User: What surface does this minibinder cover on ribosomal protein uL29 from Acidithiobacillus ferrooxidans?

Target: MKAQAVQKLDLAGCQAQLLVLLEEQFRLRMQHATGQLAKTSRLRTVRRDIARVRTAITVKKEAHS

Starting binder: MLTPKQIAEVLEIILDEIEELKDLIDEIADADDDSDDGKFLKKEAKALKAFIKKVAYYLFKRAQGGGDDEETKDLLSKIRKLVNQ

This is the structural model for those sequences.
């Protein structure tokens, strides 16, 4: 997910995206722990996207406080 | 059948995800957003948390015959505390 796309979302949109990413991270981590994940690059991408969305949520909350 | 090491890894993953979901639910509640979007997001996050709790229970039930050690019990206790908030 690009930082530009995250900046276009409102707070609720960022929270919805975070929920989607958390579900995907859970599935990928479970697959990795059980030896079923062949490609770890998606896991790294999801972790990066979560960090970007969390930062965006923090920024948007500070702007609306 | 999962090894004791795999069970510990899975329990940590579950604990992390439940904690992340709890934080998201609290954040939505802190936004003082009684809108339909806010209520829907909170409901969806709680549903995912409940699903992950069911997965944890199922795995523990299957594993308890073979390796219910103190590390596993400690992780499960932490998960139960977080979910029962």
């Amino acid at each position: 997910m690009k930082a530009q796309a995250v900046q276009k979302l409102d707070l609720a949109g960022c929270q919805a995206q975070l929920l989607v990413l958390l579900e995907e991270q859970f599935r990928l981590r479970m697959q990795h722990a059980t030896g079923q994940l062949a490609k770890t690059s998606r896991l790294r991408t999801v972790r990066r996207d979560i960090a970007r969305v969390r930062t965006a949520i923090t920024v948007k909350k500070e702007a609306h406080s | 059948m999962l090894t004791p090491k795999q069970i510990a890894e899975v329990l940590e993953i579950i604990l992390d995800e439940i904690e992340e979901l709890k934080d998201l639910i609290d954040e939505i509640a802190d936004a003082d957003d009684d809108s339909d979007d806010g209520k829907f997001l909170k409901k969806e996050a709680k549903a995912l948390k409940a699903f992950i709790k069911k997965v944890a229970y199922y795995l523990f039930k299957r594993a308890q015959g073979g390796g219910d050690d103190e590390e596993t019990k400690d992780l499960l206790s932490k998960i139960r505390k977080l979910v029962n908030q």

Model: It covers a mostly helical surface, where Leu19, Leu22, Phe26 and Met30 lie among polar and charged residues. Every structure and binding outcome here comes from computation, not experiment.

User: What does E9A/E27Q do? Binder Glu9 grazes target Ala33, and Glu27 rests against target Ile57 and Lys61.

Model: The pair is predicted to be neutral. Gln27 only brushes those residues and target Gln15, suggesting that Glu27's packing matters little. The starting binder remains the working design.

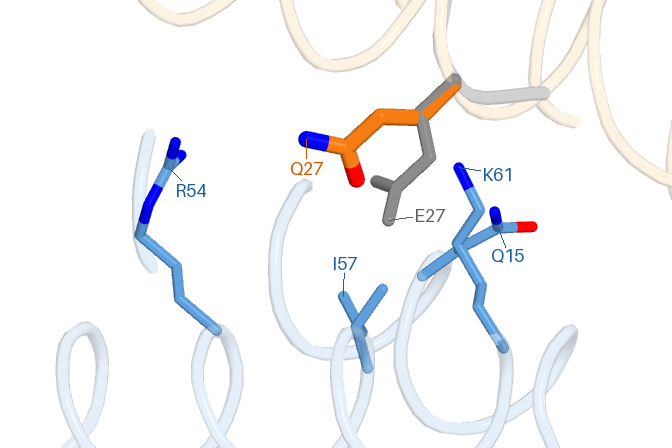
E27Q near target Gln15, Ile57 and Lys61, with the old side chain gray, the new one orange and target residues blue. Throughout, dashed lines are the polar contacts of just the one model drawn; the text goes by what most predictions agree on, which may be fewer bonds.

User: And I13A/I28T/L48M/I52F? On the target, Ile13 meets Phe26 and Arg29, Ile28 skims Gln15, Leu48 meets Glu23, and Ile52 meets Phe26.

Model: This design comes out behind in the prediction. Met48 adds target Leu19 and Leu22, and Phe52 keeps Phe26, but Ala13 no longer reaches that ring. The lost nonpolar cover may matter, though no substitution is isolated.

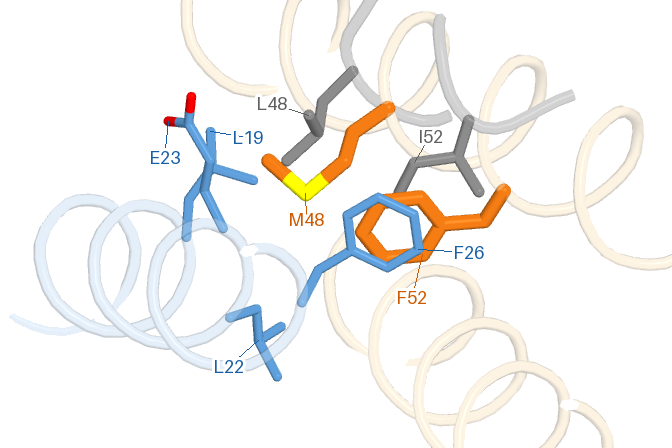
L48M/I52F beside target Leu19, Leu22, Glu23 and Phe26.

User: What about D16H/E20Q/L24I/E44R? Asp16 pairs with target Arg29, Glu20 lies against Leu22, Leu24 covers Gln15, Leu18 and Leu19, and Glu44 grazes Leu19.

Model: These are expected to reduce affinity. Arg44 gains a salt bridge to target Glu23, but His16 gives up the one to Arg29, and Ile24 retains only Leu18. The losses probably outweigh the gain.

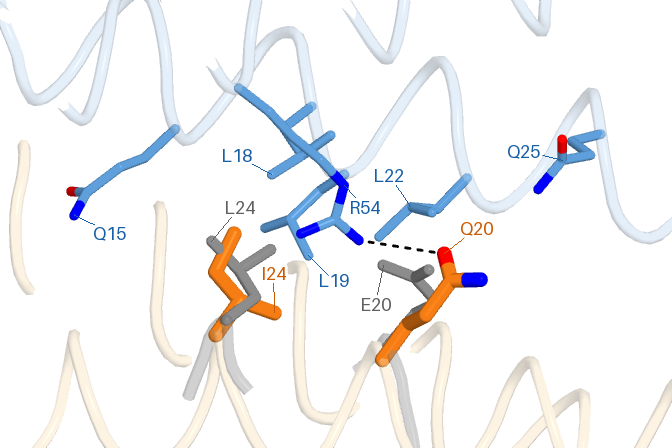
L24I/E20Q with target Gln15, Leu18, Leu19, Leu22 and Arg54.

User: How does E20L/E27Y/A45V/L48Q fare? Their target neighbors are Leu22 for Glu20, Ile57 and Lys61 for Glu27, Glu23 for Leu48 and, faintly, Leu19 for Ala45.

Model: It is far less likely to bind, by the model. No reliable placement emerges, so contacts cannot explain the result.

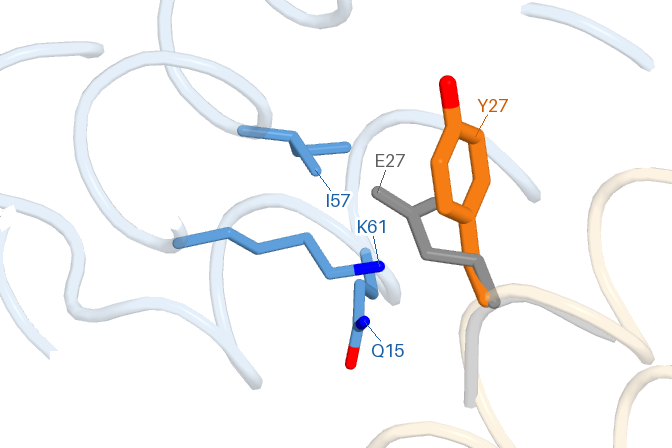
E27Y near target Gln15, Ile57 and Lys61.

User: What of E20D/E27N, shortening the glutamates that lie against target Leu22 and against Ile57 and Lys61?

Model: This is expected to enhance affinity, and it becomes the working design. Asp20 keeps Leu22 and forms a salt bridge with target Arg54, while Asn27 hydrogen-bonds to Lys61, with backbone involvement. Binder Glu17 loses its hydrogen bond to target Gln25. Shorter side chains may position their polar groups better, although the credit cannot be divided.

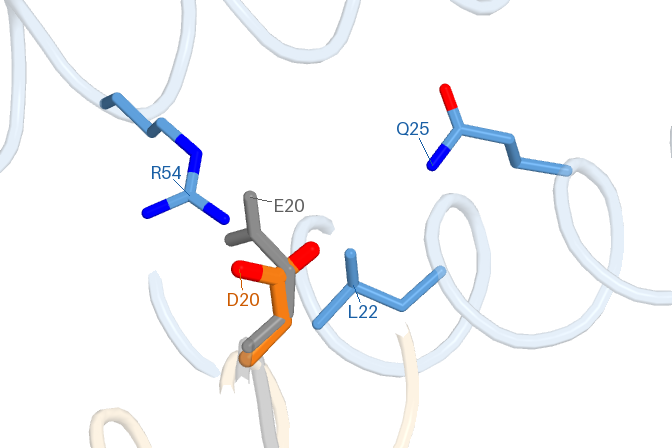
E20D with target Leu22, Gln25 and Arg54.

User: And I52V, where the second helix meets target Phe26?

Model: The prediction puts it ahead, so it is carried forward. Val52 still touches Phe26, and the contacts offer no clear explanation. A side chain smaller by one carbon may simply fit more comfortably.

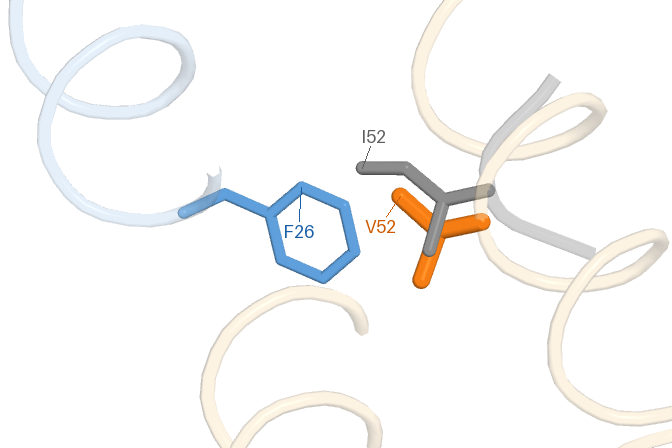
I52V beside target Phe26.

User: What happens with I14A/E17Y/A31S/G38A? Ile14 touches target Phe26, Glu17 touches Leu22 and Phe26, and Ala31 and Gly38 have no lasting target contact.

Model: The set is predicted to be beneficial and joins the working design. Tyr17 spreads over target Leu22, Glu23 and Phe26, while Ala14 largely withdraws from Phe26 and Ala38 stays clear of the target. Binder Ser31 and Asn27 hydrogen-bond to target Gln15, and binder Asp30 pairs with Lys61. Aromatic packing and these polar links plausibly contribute, but the substitutions are not separated.

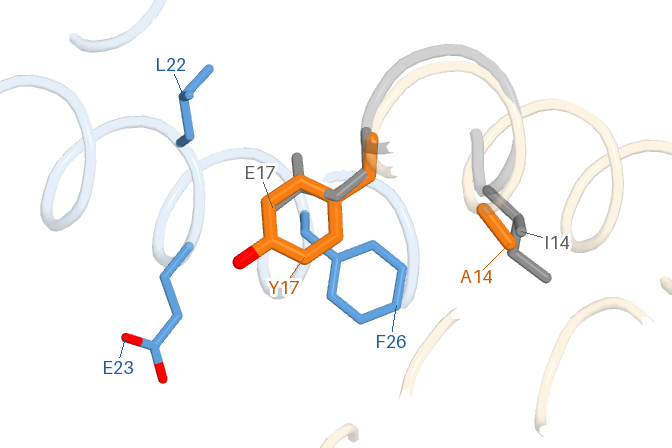
E17Y/I14A with target Leu22, Glu23 and Phe26.

User: What about D20W/V83N? Asp20 contacts target Leu22 and Arg54. Val83, in the third helix, sits against target Met30 and Gln31, with a backbone hydrogen bond to the latter.

Model: A large drop in affinity is expected. Trp20 lies against target Leu22, Ile50 and Arg54 but cannot form the salt bridge, Asn83 loses hold of the target, and binder Asp16 parts from Arg29. Either bulk at 20 or lost packing at 83 could be responsible.

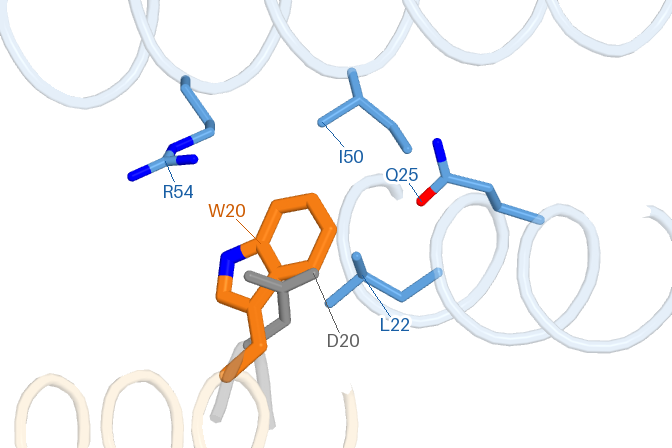
D20W among target Leu22, Gln25, Ile50 and Arg54.

User: And L24M/A45D/I79V/V83I? On the target, Leu24 covers Gln15 and Leu19, Ala45 skims Leu19, Ile79 skims Met30, and Val83 holds Met30 and Gln31.

Model: It falls far behind in the prediction. Met24 adds target Leu18 and Leu22, yet the other new residues make no lasting contact. The hydrogen bonds to target Gln15 and the salt bridge to Lys61 disappear, suggesting that both ends of the interface loosen.

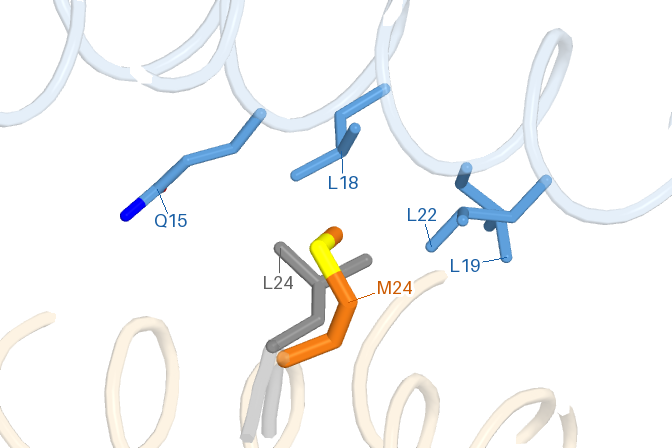
L24M with target Gln15, Leu18, Leu19 and Leu22.

User: How about E9Y/I13L/D16E/L48F? Glu9 grazes target Ala33, Ile13 spans Phe26, Arg29 and Met30, Asp16 pairs with Arg29, and Leu48 grazes Leu19.

Model: The model makes binding much less likely. Tyr9 settles on target Ala33, Phe48 reaches Glu23 and Phe26, and Glu16 keeps the salt bridge. However, binder Leu13 and Val10 both lose target Met30, so the added rings may not compensate for poorer packing there.

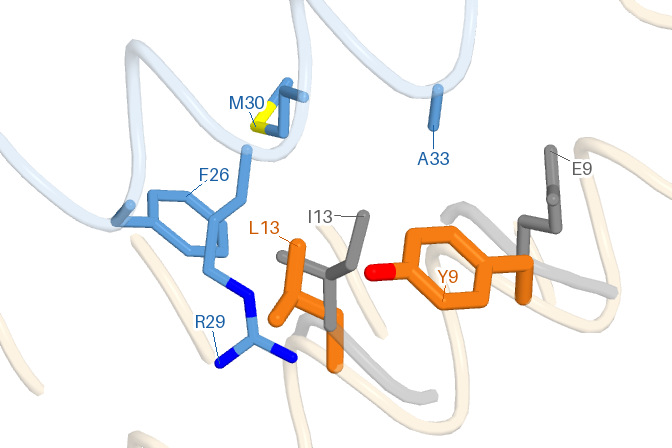
I13L/E9Y with target Phe26, Arg29, Met30 and Ala33.

User: What does E9Q/I13V/L41I/A45P do? Glu9 and Ile13 sit as just described, Leu41 covers target Gln15, Ala16 and Leu19, and Ala45 brushes Leu19.

Model: It is predicted to be strongly deleterious. Val13 keeps the same neighbors, but Ile41 retains only target Gln15, and the hydrogen bonds to Gln15 vanish. Pro45 makes no lasting contact and may distort the second helix, since proline cannot donate a backbone hydrogen bond.

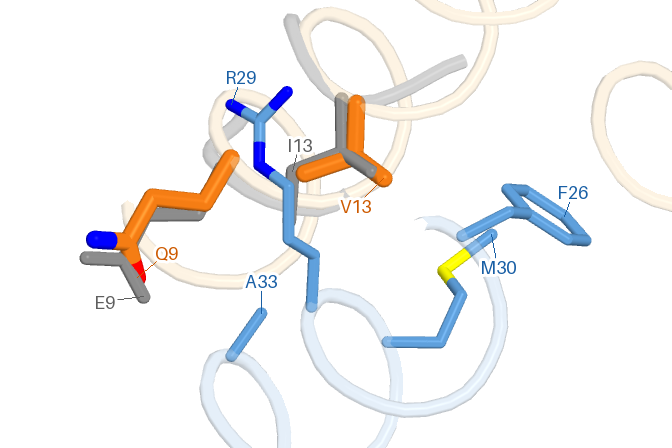
I13V/E9Q with target Phe26, Arg29, Met30 and Ala33.

User: And E9A alone, at that light contact with target Ala33?

Model: Predicted affinity is essentially unchanged, and the working design stays. Ala9 also just skims Ala33, so the glutamate probably contributes little.

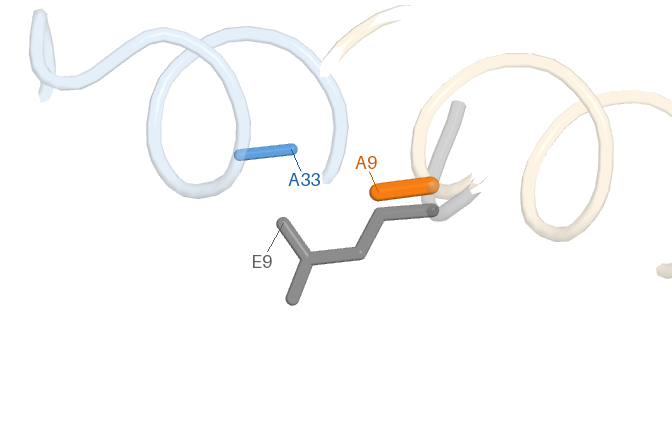
E9A beside target Ala33.

User: What about N84Q? Asn84 only brushes Gln36, in a target loop.

Model: It comes out level in the prediction and is not adopted. Gln84 has no persistent target contact, suggesting that this touch is dispensable.

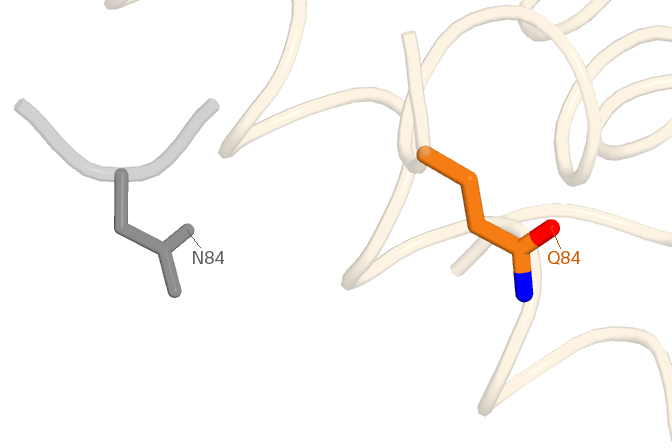
N84Q, with the old binder laid onto the new pose and no target residue near enough to draw.

User: How does D20N fare, given Asp20's packing on target Leu22 and salt bridge to Arg54?

Model: The model finds it about as likely to bind, and Asp20 stays. Asn20 keeps Leu22 and hydrogen-bonds to Arg54. A short polar side chain apparently suffices, even without the charge.

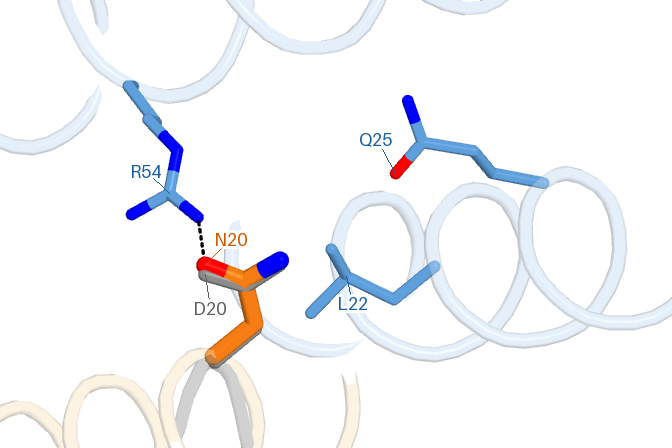
D20N with target Leu22, Gln25 and Arg54.

User: And L21N? Leu21 makes only slight contact with target Leu19.

Model: This is expected to reduce affinity sharply. The model finds no dependable arrangement of the complex. So faint a contact hardly explains that, but leucine may support the binder's own fold, which the polar, helix-disfavoring asparagine could unsettle.

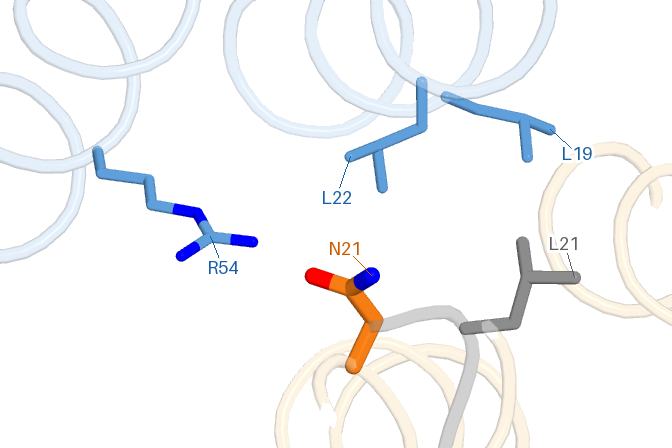
L21N, laid onto the earlier design's pose, near target Leu19, Leu22 and Arg54.

User: What of I28V, where Ile28 leans on target Gln15?

Model: The prediction is neutral, so the working design keeps Ile28. Val28 maintains the contact, which suggests that the extra carbon is unnecessary.

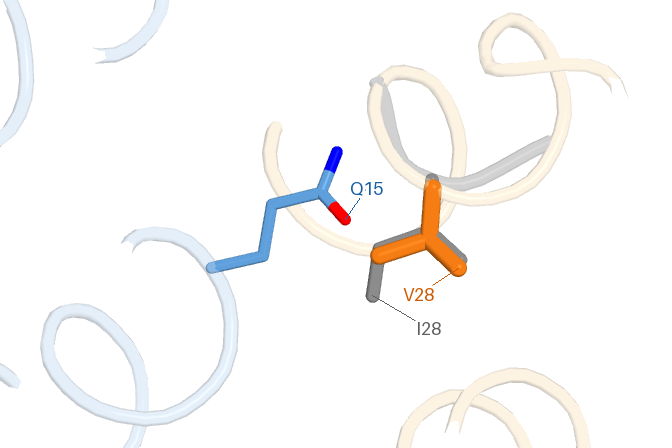
I28V beside target Gln15.

User: And I13W, replacing the isoleucine across target Phe26, Arg29 and Met30?

Model: It is predicted to be highly deleterious. Trp13 retains only Arg29. Binder Asp16 and Asp30 lose their salt bridges, and Asn27 trades its hydrogen bond to target Gln15 for one to Lys61. The ring is probably too large for this site and shifts the first helix.

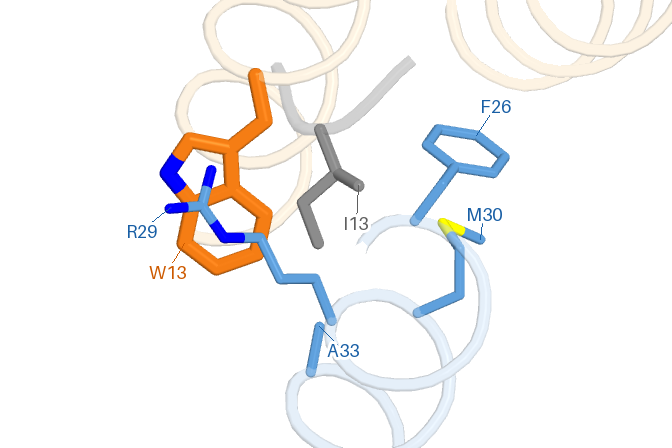
I13W with target Phe26, Arg29, Met30 and Ala33.

User: Which design is best overall, and what does this target want?

Model: The best carries I14A/E17Y/E20D/E27N/A31S/G38A/I52V. It comes out far ahead of the start in the prediction, with a confidently modelled interface.

Final binder: MLTPKQIAEVLEIALDYIEDLKDLIDNIADSDDDSDDAKFLKKEAKALKAFVKKVAYYLFKRAQGGGDDEETKDLLSKIRKLVNQ

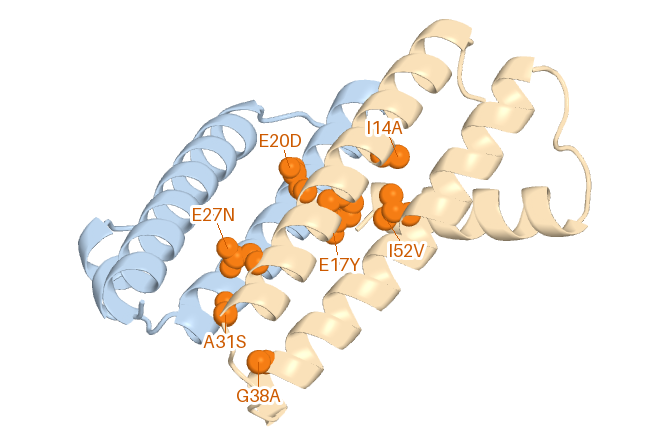
The final complex, with the target pale blue, the binder pale orange and side chains that differ from the start as orange spheres.

The predictions favor well-fitted nonpolar cover of target Phe26 and Met30, supplied by binder Val10, Ile13, Leu82 and Val83, with aromatic Tyr17 bridging target Leu22 and Phe26. Binder Leu24 and Leu41 cover target Leu19, and valine is preferred to isoleucine at 52.

Around that patch, they favor short polar binder residues: Asp16 for target Arg29, aspartate or asparagine at 20 for Arg54, Asn27 and Ser31 for Gln15, and Asn27 and Asp30 for Lys61. Binder positions 9, 28 and 84 tolerate the small changes tried alone.

The clearest things to avoid in the binder are tryptophan at 13 and asparagine at 21. Bulk at 20, proline at 45 and replacing Val83 also look unfavorable, though those predictions come only from combined substitutions.